The surface this nanobody covers is mostly helical, a patch of leucines, isoleucines and other nonpolar side chains interspersed with charged ones and adjoined by a few loop residues. It belongs to a CRP-like cAMP-binding protein from Actinomycetes.

Target: MADSADTADLLSHVDLFTGLSGRQLKRLADRSKEVRHDAGHEVTTEGALGLGFHLILDGEATVSQGGTTLRTLGPGDYFGEISMIDGRRRSATVTAETPLRAAYVSHATFEELLDQDPGFARGLLKVLCARLREAESRT

Starting nanobody: QLQLVESGGGLVQAGGSLRLSCTASGSAALEGWFRQGPGKEREFVAVILVAFGITYYVDSVKGRFTISRDNAKNTLYLQMNSLKSEDTAVYYCAALDMSPDYKTYWGKGTRVTVSS

All structures and outcomes here are computed, and none has been measured. Numbering is sequential along each chain and follows no antibody scheme.

At the outset, the binder's F52 lies among target I85, H107, F110, E111 and L114, while its F34, L96, T104 and W106 gather around target L132. Each step makes one or more replacements in the working design, the best so far.

The V47M, Y56S, M98V variant is predicted to lose affinity. In the starting binder, V47 and Y56 rest on target L125, Y56 also hydrogen-bonds to target R122, and M98 meets target I82. The variant cannot be placed reliably on the target. Shrinking two contact residues may remove needed surface, but no single replacement can be blamed, and none is kept.

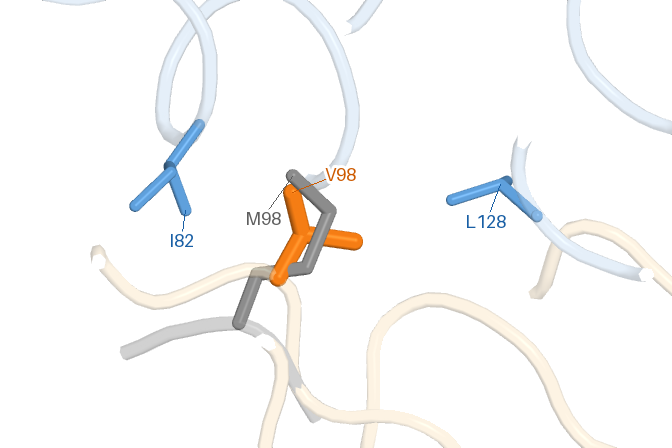
M98V beside target I82 and L128, with the old side chain gray, the new one orange and target residues blue. The close-ups each come from a single predicted structure, whose polar contacts are dashed; some don't hold up in repeat predictions, and the text doesn't count them.

Per the model, T104S probably enhances recognition. Threonine leans on target L132 and A135, whereas serine stays against L132 and hydrogen-bonds to the backbone of L132, A135 and E136. Shedding the methyl group may let the hydroxyl approach more favorably. Although binder Y56 loses its bond to target R122, S104 enters the working design.

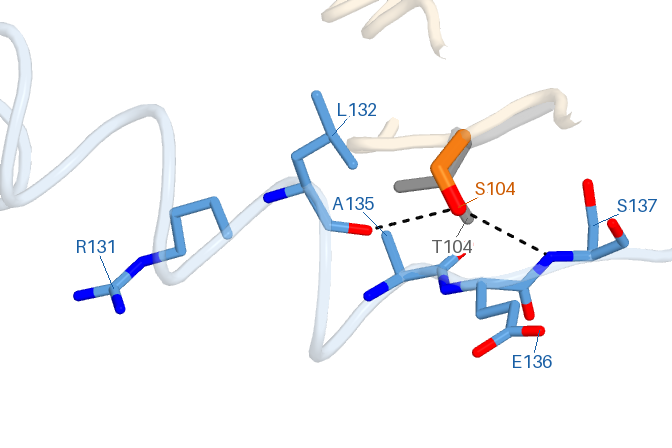
T104S with target L132, A135 and E136.

Between the working design and the L49Y, Y102I, Y105N variant, the better predicted binder is by far the working design. Binder L49 grazes a nonpolar cluster including target I85, L114 and L125, Y102 hydrogen-bonds to target D15 and lies against R131, and binder Y105 has no lasting partner. No dependable complex emerges for the variant. Crowding at position 49 and loss of the hydroxyl at 102 are both plausible causes.

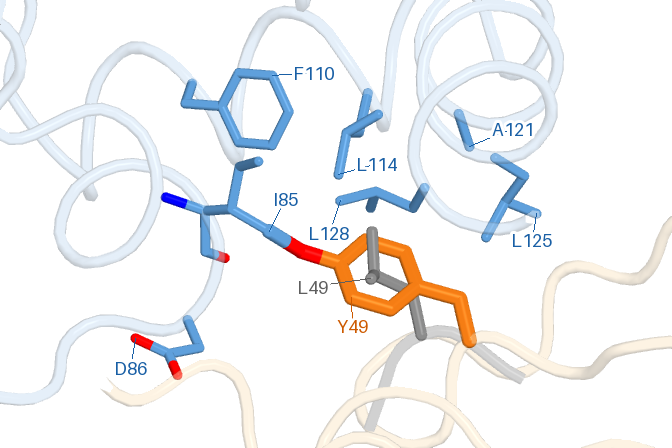
L49Y among target I85, L114, L125 and L128.

Modeling suggests that, upon S27E, I54V and S104L, the binder loses much of its affinity. Beforehand, S27 hydrogen-bonds to target R88, I54 touches target L114, and S104 bonds to the target backbone. Afterward, the binding geometry is uncertain. A leucine side chain cannot make serine's hydrogen bonds, though the other replacements may contribute too.

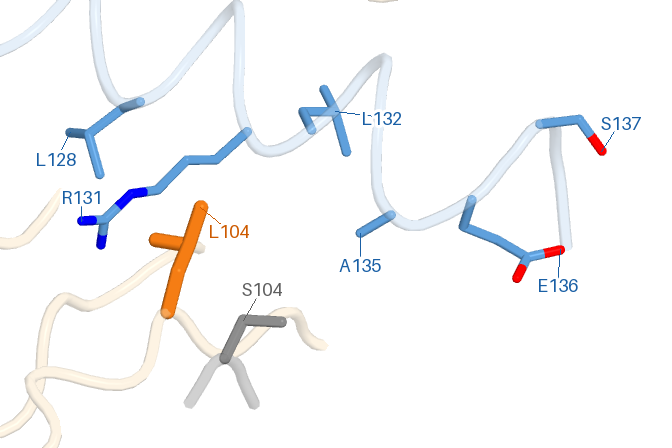
S104L with target L132, A135 and E136.

The L96V variant is expected to lose affinity sharply. Binder L96 spans target L128, R131 and L132, and with valine the model finds no convincing placement. This replacement comes alone, so leucine's extra reach appears important for filling the space against this helix.

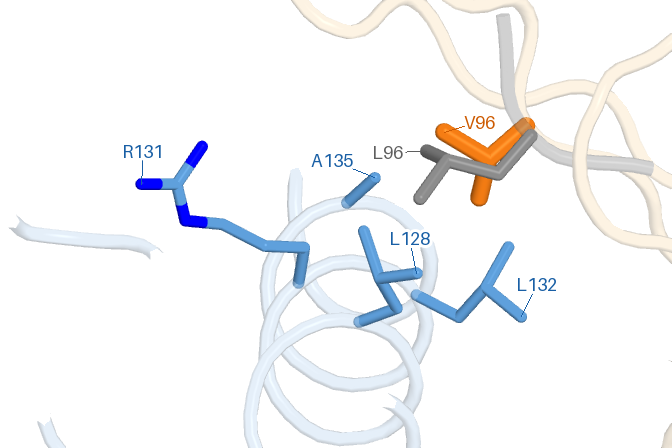
L96V facing target L128, R131 and L132.

According to the model, K103P probably impairs recognition severely. The lysine only brushes target A135 and proline has no steady partner, so contacts do not explain the loss. Proline may distort the binder's backbone next to S104.

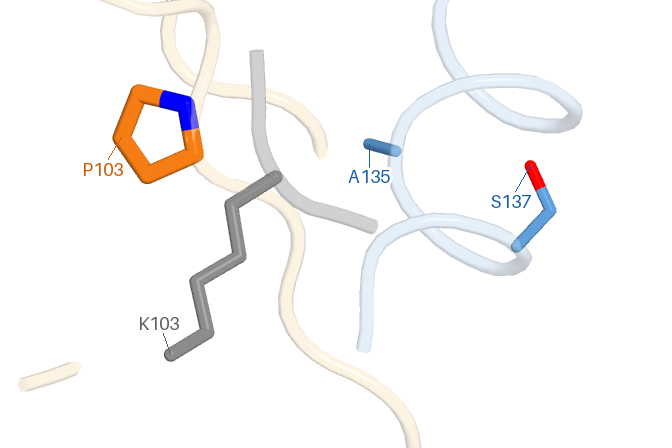
K103P near target A135 and S137.

Of the working design and the F52Y variant, the better predicted binder is the variant. The ring keeps all five target neighbors, and its new hydroxyl hydrogen-bonds to target H107 and the backbone of M84. Tyrosine thus seems to satisfy polar groups at the edge of a nonpolar site without sacrificing packing. Binder A29 and M98 also pick up target D86 and L16 respectively, and binder D97 forms a salt bridge with target R88. Y52 is carried forward.

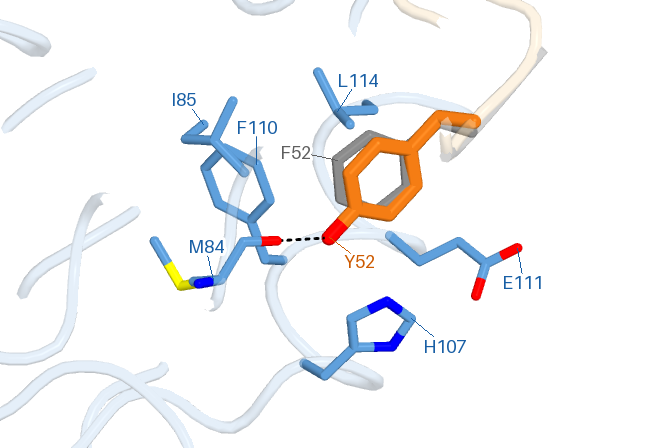
F52Y among target M84, I85, H107 and F110.

With Y52H, I54F and L96V, modeling suggests a large loss of affinity. Histidine hydrogen-bonds to target E111 and the backbone of M84 and I85, but gives up tyrosine's packing on I85 and H107. Binder F54 scarcely reaches target L114, V96 retains only target L132, and several framework contacts disappear. L96V is damaging alone and could account for much of this.

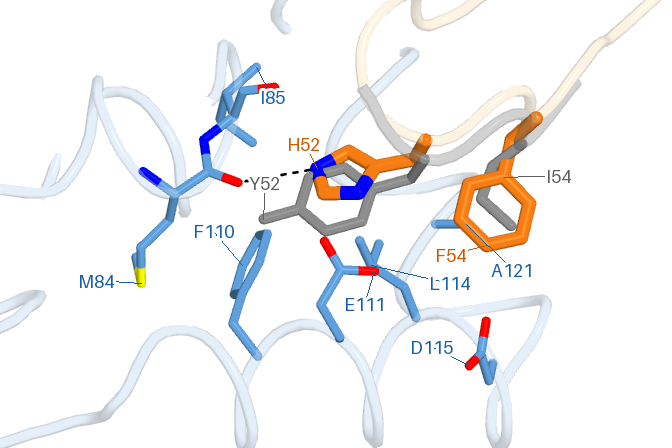
Y52H and I54F with target M84, I85, E111 and L114.

The Y52R variant is predicted to lose affinity. Arginine forms a salt bridge with target E111 and still touches L114, but abandons M84, I85, H107 and F110. One charge pair is apparently poor compensation for a well-seated ring.

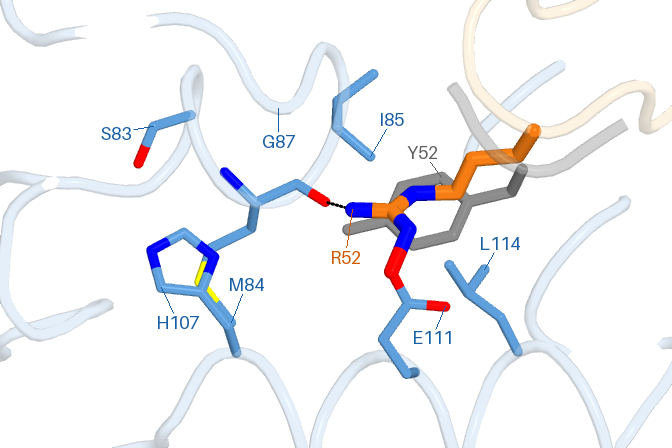
Y52R with target M84, H107, E111 and L114.

Per the model, combining Y52F, I54V and Y56F probably impairs recognition. Binder position 52 keeps its packing but loses both hydrogen bonds, V54 leaves target L114 and only skims A121, and F56 holds target R122 and L125 but not K126. Undoing the favorable F52Y likely contributes, although the three effects are not separated.

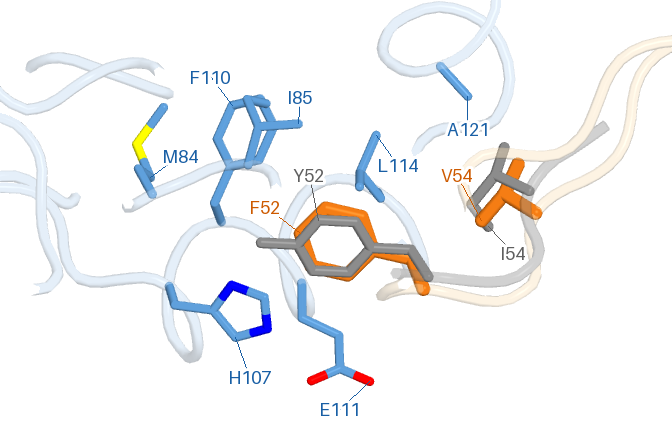
Y52F and I54V with target M84, H107, L114 and A121.

Between the working design and the L30I variant, prediction favors the working design. Leucine touches target L128 and C129, isoleucine only L128, and binder Y52 loses its hold on target H107. Branching closer to the backbone may fit this spot less well and shift the nanobody.

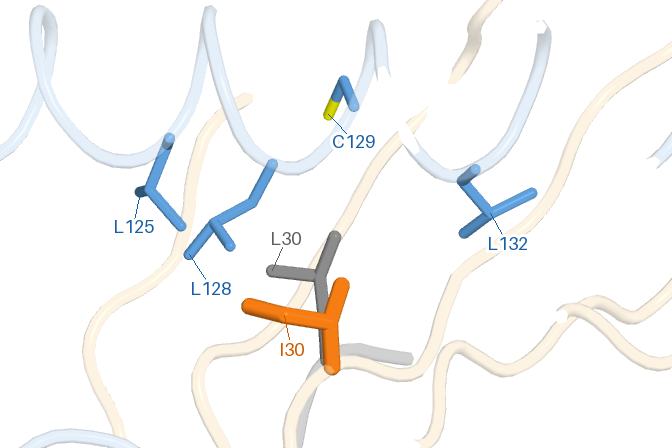
L30I beside target L128 and C129.

Modeling suggests that, upon A51L, D97E and S99G, the binder gains affinity. Position 51 trades contact with target D86 for G87, position 97 loses its salt bridge to target R88, and position 99 remains marginal near target I82. Binder M98 gains target D86, while Y52 lets go of target I85 and H107. These contacts offer no clear explanation, and the credit cannot be divided. All three replacements join the working design.

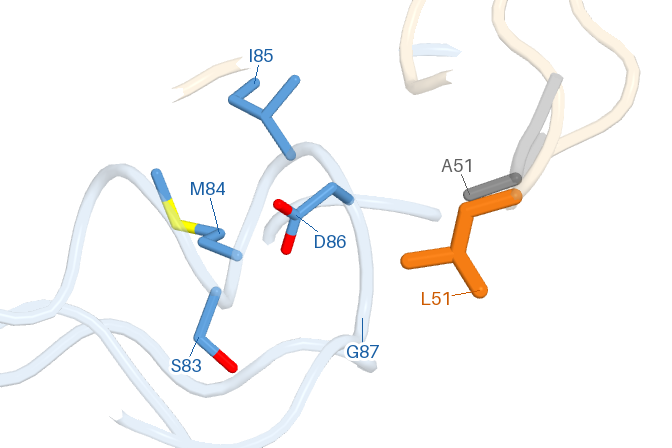
A51L beside target D86 and G87.

The M98L variant is expected to keep about the same affinity. Methionine lies on target I85, D86 and L128, and leucine on I82 and I85. Either nonpolar chain seems to serve, and with no clear gain M98 stays.

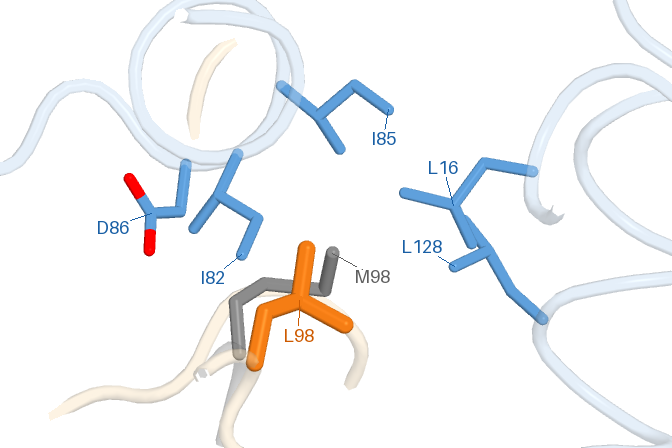
M98L among target I82, I85, D86 and L128.

In the model, D101K probably leaves recognition intact. Neither side chain steadily engages the target, which may be why reversing the charge matters little. Binder E97 gains a salt bridge to target R88 without evident benefit, and D101 remains.

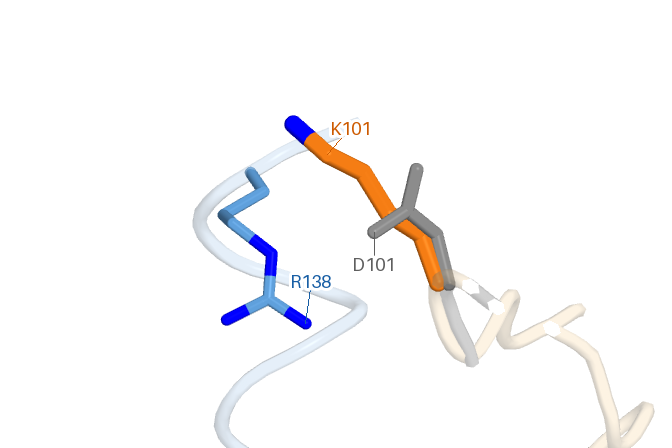
D101K with target R138.

Of the working design and the A28G variant, neither is predicted to bind better. Alanine makes glancing contact with target R88 and glycine has no steady contact, so the methyl seems to contribute little. A28 is retained.

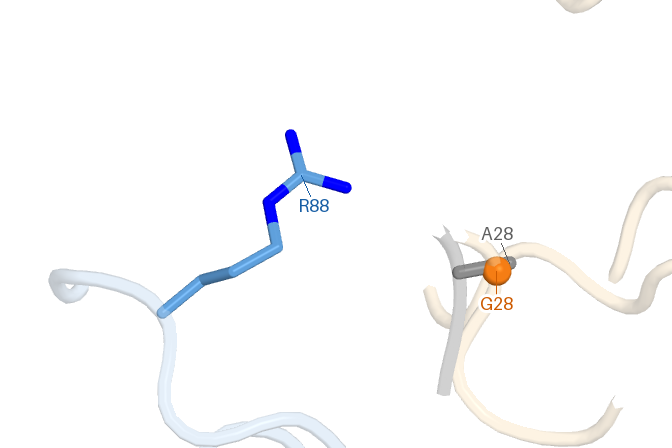
A28G near target R88.

Modeling suggests that the binder retains its affinity upon L51K. Lysine preserves the contact with target G87 and adds a hydrogen bond to H107. Its hydrocarbon stem may stand in for leucine, but the bond brings no clear advantage, and L51 stays.

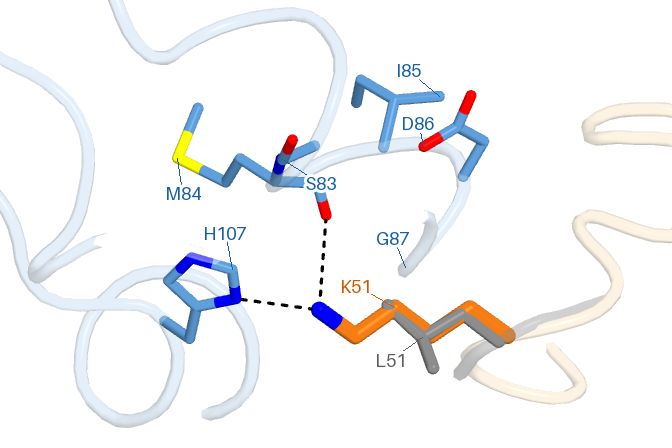
L51K with target G87 and H107.

The S27P variant is predicted to match the working design in affinity. Binder S27 makes a backbone hydrogen bond with target R88, which proline merely grazes. That bond appears dispensable, though serine is kept.

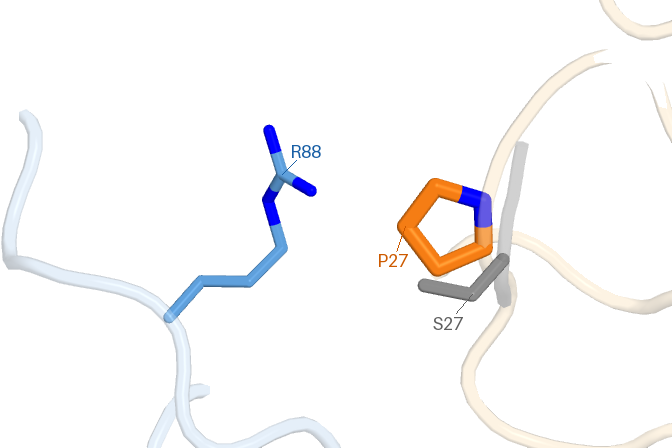
S27P beside target R88.

Per the model, I54K probably leaves recognition unchanged. Lysine maintains the packing on target L114 and extends to D115, forming a salt bridge. The cost of drawing both charges away from water may offset their attraction, and the replacement is not adopted.

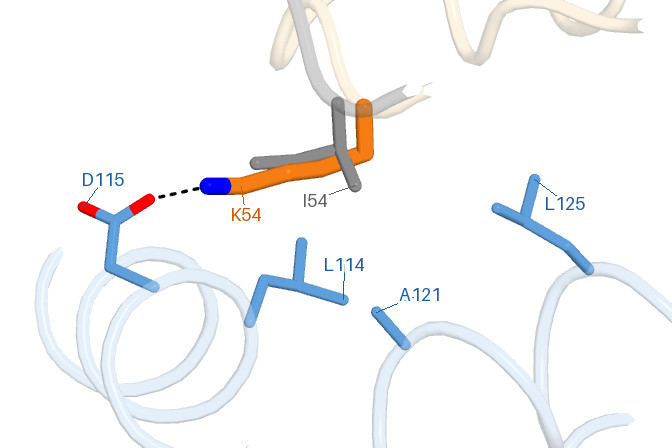
I54K with target L114 and D115.

The best design overall carries A51L, F52Y, D97E, S99G and T104S. Its interface is modeled with confidence, and it is predicted to bind far better than the starting nanobody.

Final nanobody: QLQLVESGGGLVQAGGSLRLSCTASGSAALEGWFRQGPGKEREFVAVILVLYGITYYVDSVKGRFTISRDNAKNTLYLQMNSLKSEDTAVYYCAALEMGPDYKSYWGKGTRVTVSS

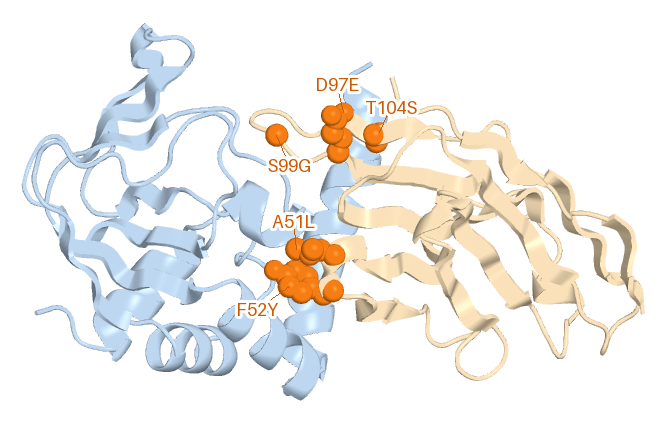
The whole final complex, with the target pale blue, the binder pale orange and side chains that differ from the start as orange spheres.

The predictions favor a binder that covers target L125, L128 and L132 with well-fitted nonpolar side chains, notably leucines at binder positions 30 and 96, alongside the aromatic F34, Y56 and W106. They also favor two hydroxyls placed against the target backbone: serine at binder position 104, bonding to target L132 and E136, and tyrosine at 52, bonding to target M84 while its ring rests on F110, E111 and L114.

Binder positions 27, 28, 51, 54, 98 and 101 each tolerate the replacement tried there alone, and extra salt bridges bring no predicted gain by themselves. The changes to avoid are valine at 96, isoleucine at 30, arginine at 52 and proline at 103.